Substitutions in a nanobody directed at a Drosophila carboxypeptidase activation peptide domain

The target was a Drosophila protein containing a carboxypeptidase activation peptide domain. The site comprised a helix, the turn and strand following it, and a few nearby residues.

Target sequence: MRFVFVIILLTVQYTASIPNGFQKPTRYDNFPVYKVYITNPEQRNIINSLLNNTNMYNLWHNGQREMHIMVNPKELQNFKRIVKQEGWLIELLIPNVQAYVVV

Starting nanobody: QVQLVESGGGLVQAGGSLRLSCTASGYVEDFSRMAWYRQAPGKERELVAAIVRSGRINYADSVKGRFTISRDNTKNTVSLQMDSLKPEDTAVYYCNAQYIDLDEVRFDFFWGQGTQVTVSS

Here is the predicted structure of the unmutated complex.
């Protein structure tokens, strides 16, 4: 039940964002989504700087106390380095976005 | 097993100084964050100062300009220089360290036993 509950909650939090009338699919093989707990304004400044690189980072949720960020696997090692260097608290919400998207 | 060992607490007159030190022992990991917290009688524990691996520092407003946190990553030691002490700084001070296993996205938090700081008026 706990695993099913977590999966259902994650999928309900996000709405489909496929553009109206656009037919070419976008693949997200091995793209994880992380929840990042926000504890101070400097942390948000760093995350906003990362989000400028839209090929590598995509914002899925922007809350006061947490942000959800999809990270391109090519950037994942650098993201993890930043998390450790800055002491961020994170959770893995979705291990592979493509596994939960019907093509 | 990681153990945090604190030292440097004691009794001091208002306006005085103390230096707290905390060293990790046992199996030593690269901590992502080290911090000092304090708890006065009848109050909730509060953050005093924190320092992360990048060197970025955060202080509670009540201690800015009086306290200085520093960290020696080669020895897994964090220190708190406390100057211009006030009676309201009287509390048990706790060392805290954060470890992250990024492969499993798992966090461990370690706490020292606490050291008493008493500032007399």

Residues are numbered sequentially, without an antibody scheme. The binder's CDR2 lay against the polar helix end at target Lys84, Gln85 and Glu86, while CDR3 reached the largely hydrophobic stretch from target Trp88 to Glu91. All structures and outcomes were computed from predicted interfaces, and none was measured.

The first candidate carried S54T in CDR2. Binder Ser54 had packed on target Gln85, made a backbone hydrogen bond with it, and hydrogen-bonded to Glu86. Scoring suggested much poorer binding than for the starting design, with no reliable placement of the binder. Threonine keeps the hydroxyl, so its added methyl may have crowded the site.

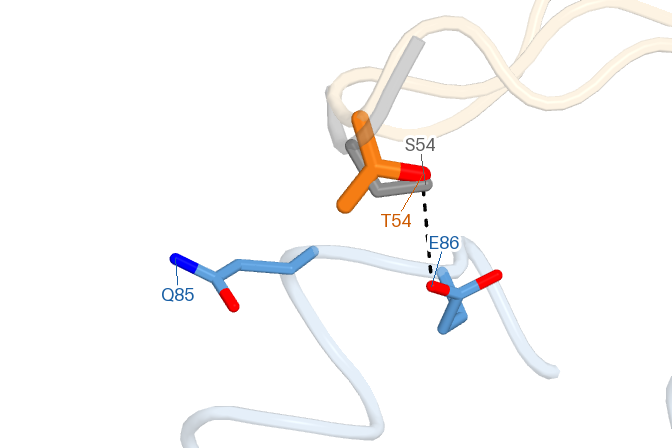
S54T beside target Gln85 and Glu86, with the old side chain gray, the new one orange and target residues blue. In every panel, a dashed line is a polar contact in that particular model; some don't hold up in repeat predictions, and the text doesn't count them.

V52P replaced a CDR2 valine that packed on target Glu86. It was predicted to weaken binding. Proline kept that contact and binder Arg56 gained packing on target Ile46 and Glu86, but binder Phe107 left target Trp88. The ring may have constrained the loop unfavorably.

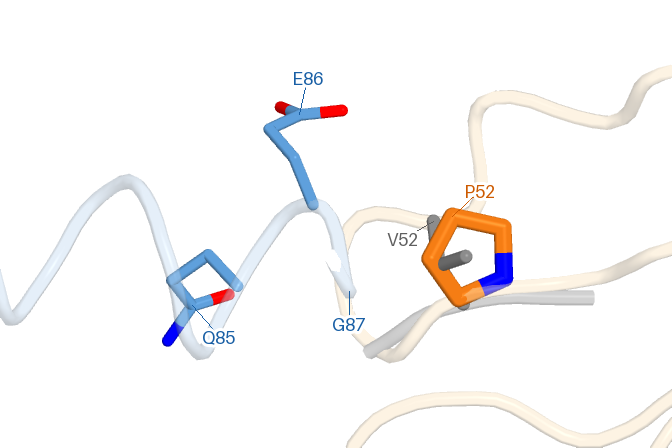
V52P beside target Gln85, Glu86 and Gly87.

R53L altered a CDR2 arginine that packed on target Lys84 and Gln85 and hydrogen-bonded to Gln85, including backbone to backbone. With leucine introduced, the modelled complex was tighter, and this became the running best. The packing and backbone bond survived, while the other hydrogen bond was lost. Leucine may have covered the aliphatic parts of these target side chains without placing a positive charge near Lys84.

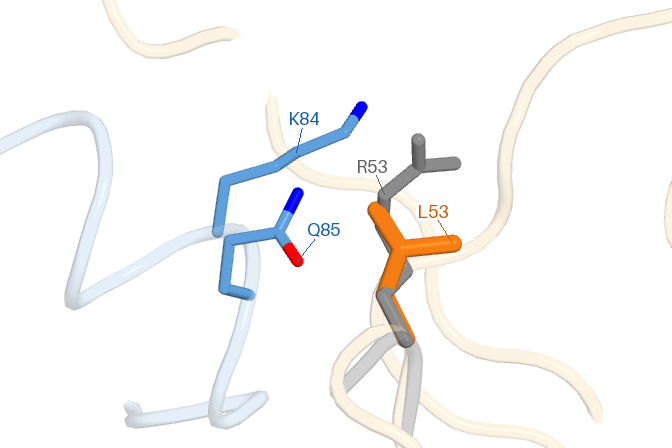
R53L beside target Lys84 and Gln85.

The next candidate combined S32A, V52T and S54T. Binder Ser32, in CDR1, had packed on target Lys84, Val52 on Glu86, and Ser54 had bonded to Gln85 and Glu86. The predicted complex was likely far looser than with the running best, and its arrangement was uncertain. S54T might have sufficed, given its earlier effect.

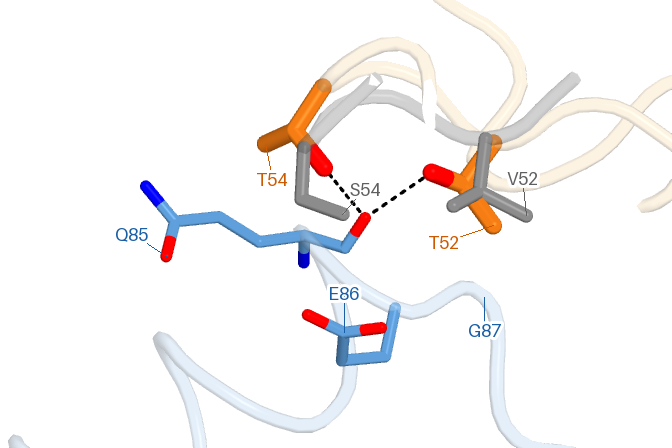
S54T and V52T beside target Gln85, Glu86 and Gly87.

V52N, R56Y and L102D were introduced together. Binder Val52 had packed on target Glu86, Arg56 had formed a salt bridge with it, and Leu102 had packed on target Lys80 and Lys84. Per the model, the set probably impaired recognition severely, leaving no dependable complex. It removed both a charge pair and a hydrophobic side chain, but their effects could not be separated.

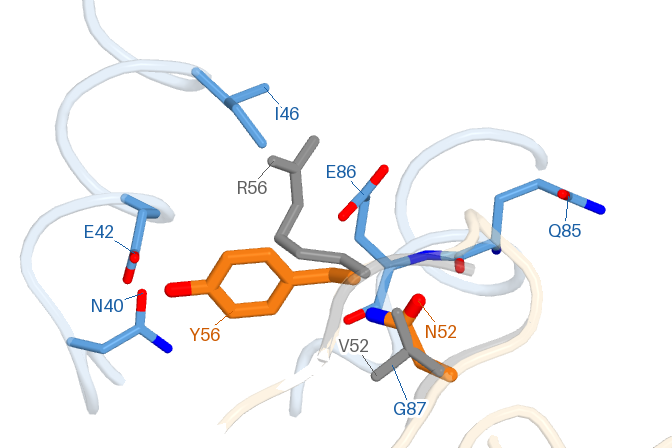
R56Y and V52N, laid onto the earlier design's pose, near target Glu42, Ile46 and Glu86.

V52I lengthened the binder valine resting on target Glu86 by one carbon. Scoring suggested far poorer binding, and the binder could not be placed with confidence. There may have been little spare room at this position.

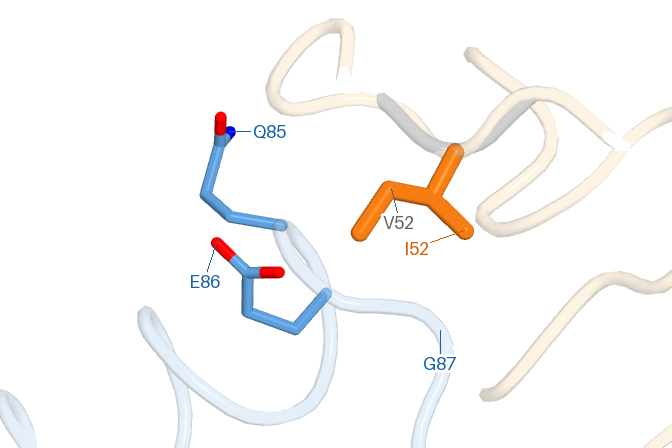
V52I, laid onto the earlier design's pose, beside target Gln85, Glu86 and Gly87.

I100Q replaced a CDR3 isoleucine that packed on target Lys84. It left predicted binding about the same and was not kept. Glutamine hydrogen-bonded to the backbone of target Trp88, while binder Asp30 lost a backbone hydrogen bond to Lys84 and binder Phe107 left Trp88. Gains and losses apparently balanced.

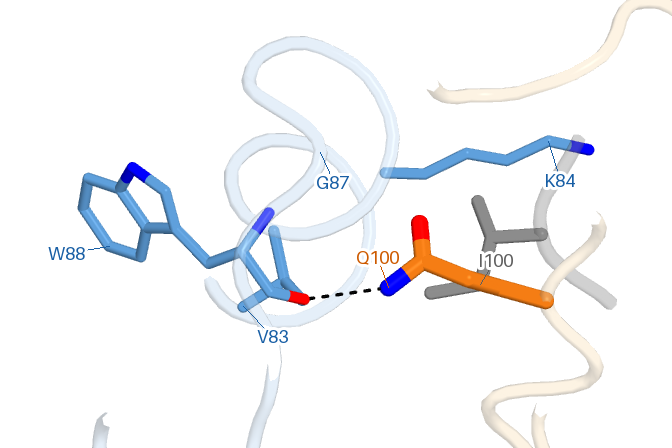
I100Q beside target Val83, Lys84, Gly87 and Trp88.

S54P changed the binder serine bonded to target Gln85 and Glu86. With this substitution the modelled complex was much weaker and had no well-defined geometry. Proline lacks both a hydroxyl and a backbone NH, so it probably could not sustain the serine's hydrogen bonds.

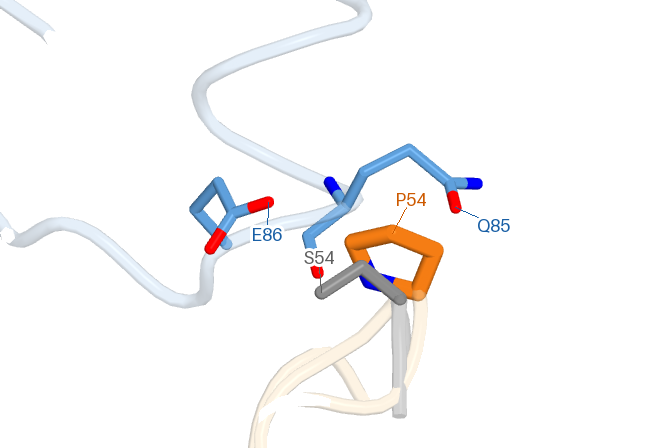
S54P, laid onto the earlier design's pose, beside target Gln85 and Glu86.

V52N was then tested alone, placing an amide where binder Val52 packed on target Glu86. The predicted complex was likely far looser than with the running best, and no reliable arrangement emerged. The position seemed to suit a compact nonpolar group, and this substitution could have accounted for the earlier result with R56Y and L102D.

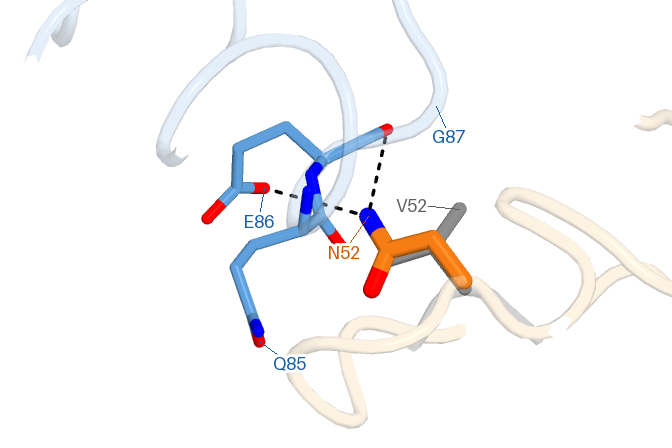
V52N beside target Gln85, Glu86 and Gly87.

L53K replaced the binder leucine that packed on target Lys84 and Gln85 and shared a backbone bond with Gln85. Per the model, it probably impaired recognition severely, with the binder's position unresolved. Repulsion from Lys84 was plausible, but arginine had been accommodated here, so charge alone was an incomplete explanation. Arginine's additional hydrogen bond to Gln85 may have partly compensated.

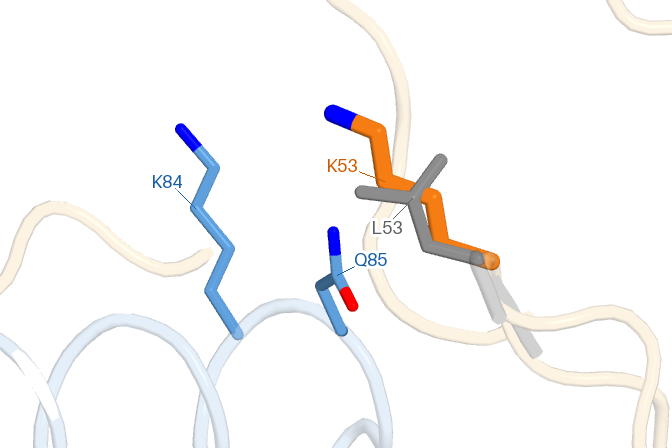
L53K beside target Lys84 and Gln85.

F107H altered a CDR3 phenylalanine that packed on target Trp88, Leu89 and Ile90. Scoring suggested better binding, and this became the running best, retaining R53L. Histidine still packed on Leu89 and hydrogen-bonded to the Ile90 backbone. Binder Ile100 gained packing on Ile90, and binder Val105 on target Glu91 and Leu92, although binder Gln98 lost its bond to the target Gly87 backbone. A smaller, polar ring probably suited the strand's exposed backbone and let CDR3 settle against it.

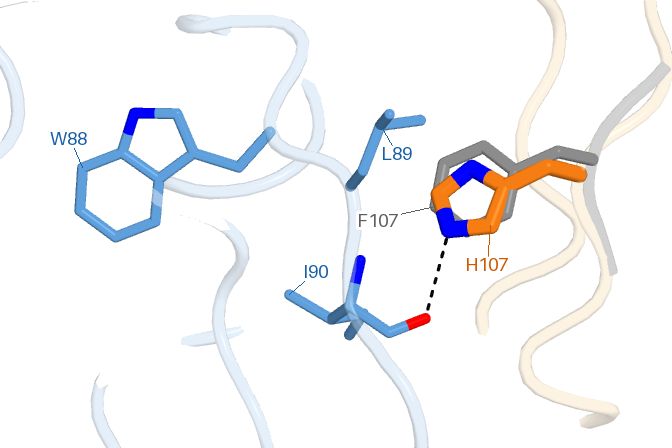
F107H beside target Trp88, Leu89 and Ile90.

V105I enlarged a CDR3 valine lying on target Ile90, Glu91 and Leu92. It made little difference to predicted binding and was not adopted. Isoleucine reached target Tyr34 in place of Leu92, and binder Leu102 lost contact with target Val83, suggesting that packing was merely redistributed.

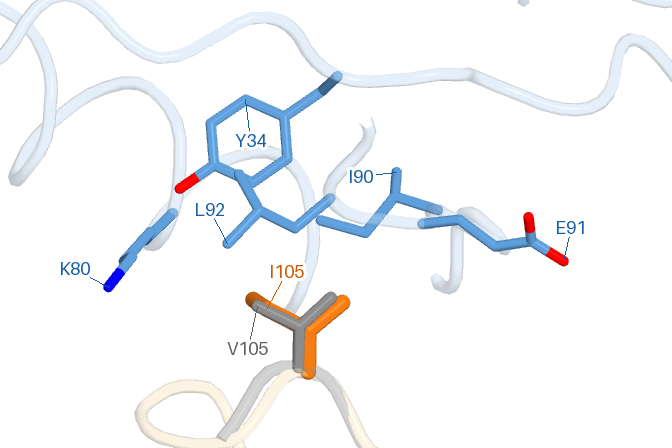
V105I beside target Tyr34, Lys80, Ile90, Glu91 and Leu92.

V52A shortened the binder valine on target Glu86. When it was introduced, the modelled complex was weaker. The binder shifted, and alanine only grazed target Gln85, Glu86 and Gly87. Binder Arg33 gained packing on target Gly87 and Leu89, and Ser54 a bond to the Gln85 backbone, but binder Leu53 lost its hold on Gln85 and Asp30 its bond to target Lys84. Valine may have helped to keep CDR2 seated.

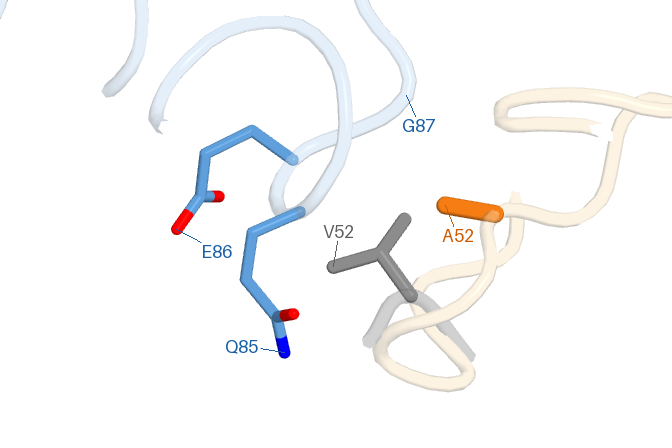
V52A beside target Gln85, Glu86 and Gly87.

Y99W replaced a CDR3 tyrosine that only brushed target Lys84. The predicted complex was likely no different from the running best, which stood. Binder Gln98 regained its bond to the target Gly87 backbone, but tryptophan remained equally peripheral, which probably explained the indifference.

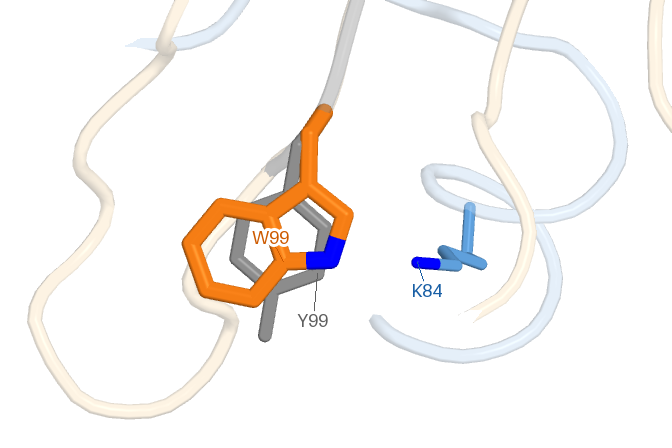
Y99W beside target Lys84.

S54Y, R56K and I100L formed the next candidate. Binder Ser54 had bonded to target Gln85 and Glu86, Arg56 had made salt bridges with Glu42 and Glu86, and Ile100 had packed on Lys84 and Ile90. Per the model, recognition was probably greatly impaired, and no credible complex formed. A bulky tyrosine at position 54 was a plausible cause, though it was not isolated.

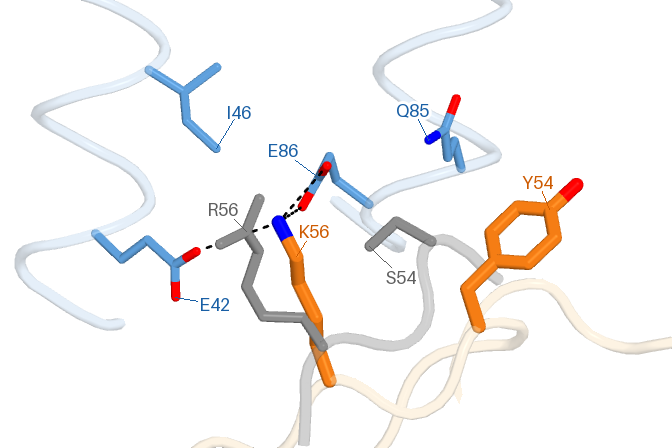
R56K and S54Y beside target Glu42, Ile46, Gln85 and Glu86.

Another candidate joined S54N and V105Y with the reversion H107F. Binder Ser54 had engaged target Gln85 and Glu86, Val105 had covered Ile90 to Leu92, and His107 had contacted Leu89 and the Ile90 backbone. Scoring suggested much poorer binding, without a trustworthy placement. Both CDR2 and CDR3 were disturbed, so no single cause could be assigned.

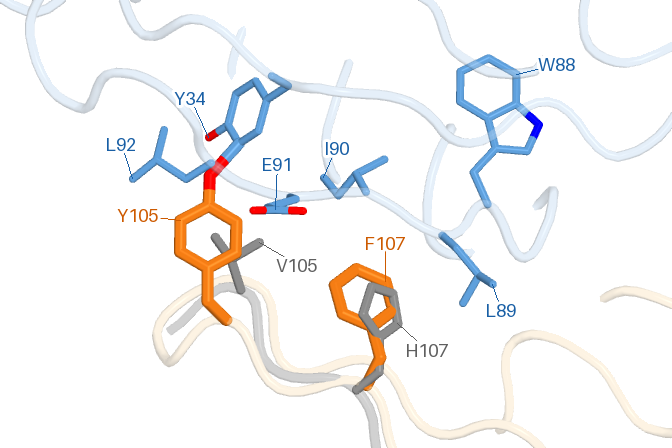
V105Y and H107F beside target Tyr34 and Trp88 to Leu92.

S32N, I100R and F109L were made together. Binder Ser32 had packed on target Lys84, Ile100 on Lys84 and Ile90, and Phe109 on Leu89. They made predicted binding far weaker and left the binder's orientation uncertain. Arginine near Lys84 or reduced coverage of Leu89 might have contributed, but neither was tested alone.

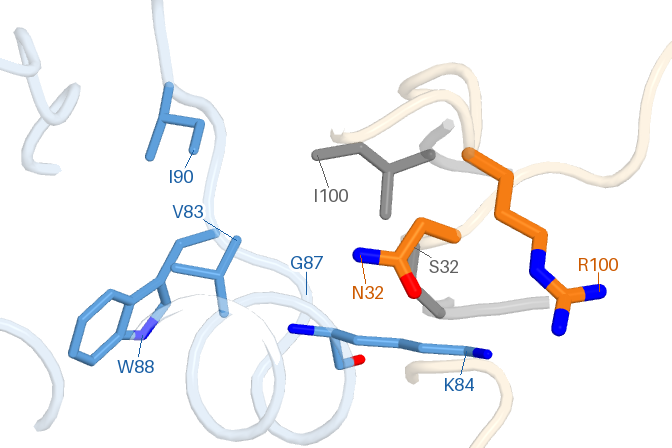
I100R and S32N beside target Val83, Lys84, Gly87, Trp88 and Ile90.

V52A, Q98N and V105I were also combined. Binder Val52 had packed on target Glu86, Gln98 had lightly touched Gly87 to Leu89, and Val105 had lain on Ile90 to Leu92. With these substitutions the modelled complex was tighter, and all were kept. Ala52 now packed on Glu86, Asn98 made no persistent target contact, and Ile105 packed on target Tyr34, Ile90 and Glu91. Binder Ser54 gained a bond to the target Gln85 backbone, while Leu102 left target Val83. Alone, V52A had been unfavorable and V105I neutral, and Q98N was never isolated, so the contacts did not identify the source of the gain.

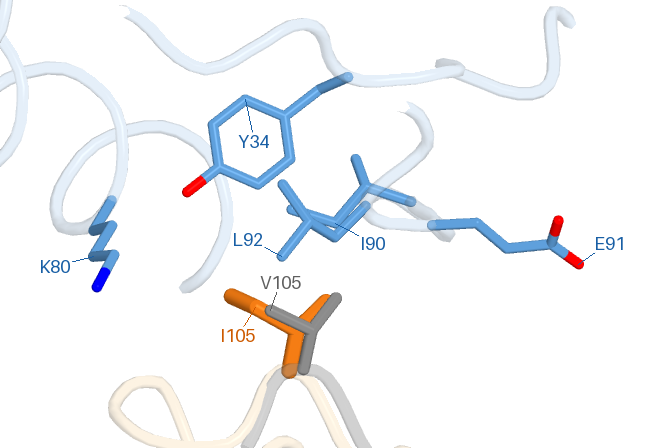
V105I beside target Tyr34, Lys80, Ile90, Glu91 and Leu92.

This candidate, carrying V52A, R53L, Q98N, V105I and F107H, was the best overall. Its interface was confidently modelled, and its predicted binding was far better than that of the starting design.

Final nanobody: QVQLVESGGGLVQAGGSLRLSCTASGYVEDFSRMAWYRQAPGKERELVAAIALSGRINYADSVKGRFTISRDNTKNTVSLQMDSLKPEDTAVYYCNANYIDLDEIRHDFFWGQGTQVTVSS

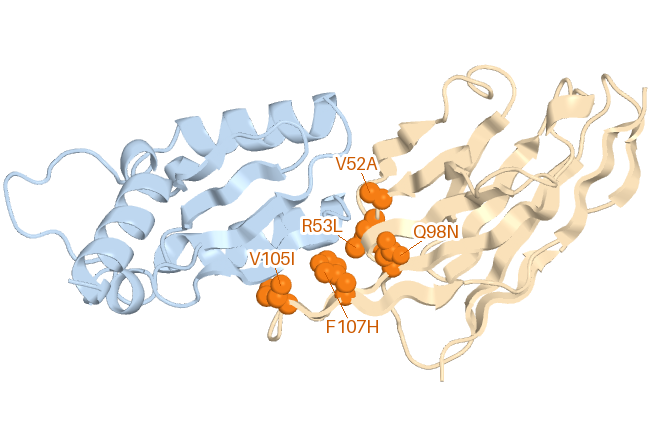
The final complex, with the target pale blue, the binder pale orange and side chains differing from the start as orange spheres.

At the target's helix end, the predictions favored leucine at binder position 53, against target Lys84 and Gln85, and serine at 54, bonded to Gln85 and Glu86. Binder Arg56 paired with target Glu42 and Glu86 in the best design, although its contribution was never isolated. Position 52 suited a small nonpolar side chain: valine, or alanine when accompanied by Q98N and V105I. The predictions argued against proline, isoleucine or asparagine at 52, lysine at 53, and every replacement tried for Ser54.

Along the target's strand, the predictions favored histidine at binder position 107, able both to pack on target Leu89 and to bond to the Ile90 backbone, with valine or isoleucine at 105. Binder Phe109 on target Leu89 and Leu102 on target Lys80 and Lys84 completed the nonpolar cover, while positions 99 and 100 each tolerated a substitution. Overall, the predictions favored a closely fitted CDR2 and a mostly hydrophobic CDR3 with a hydrogen bond to the strand's backbone.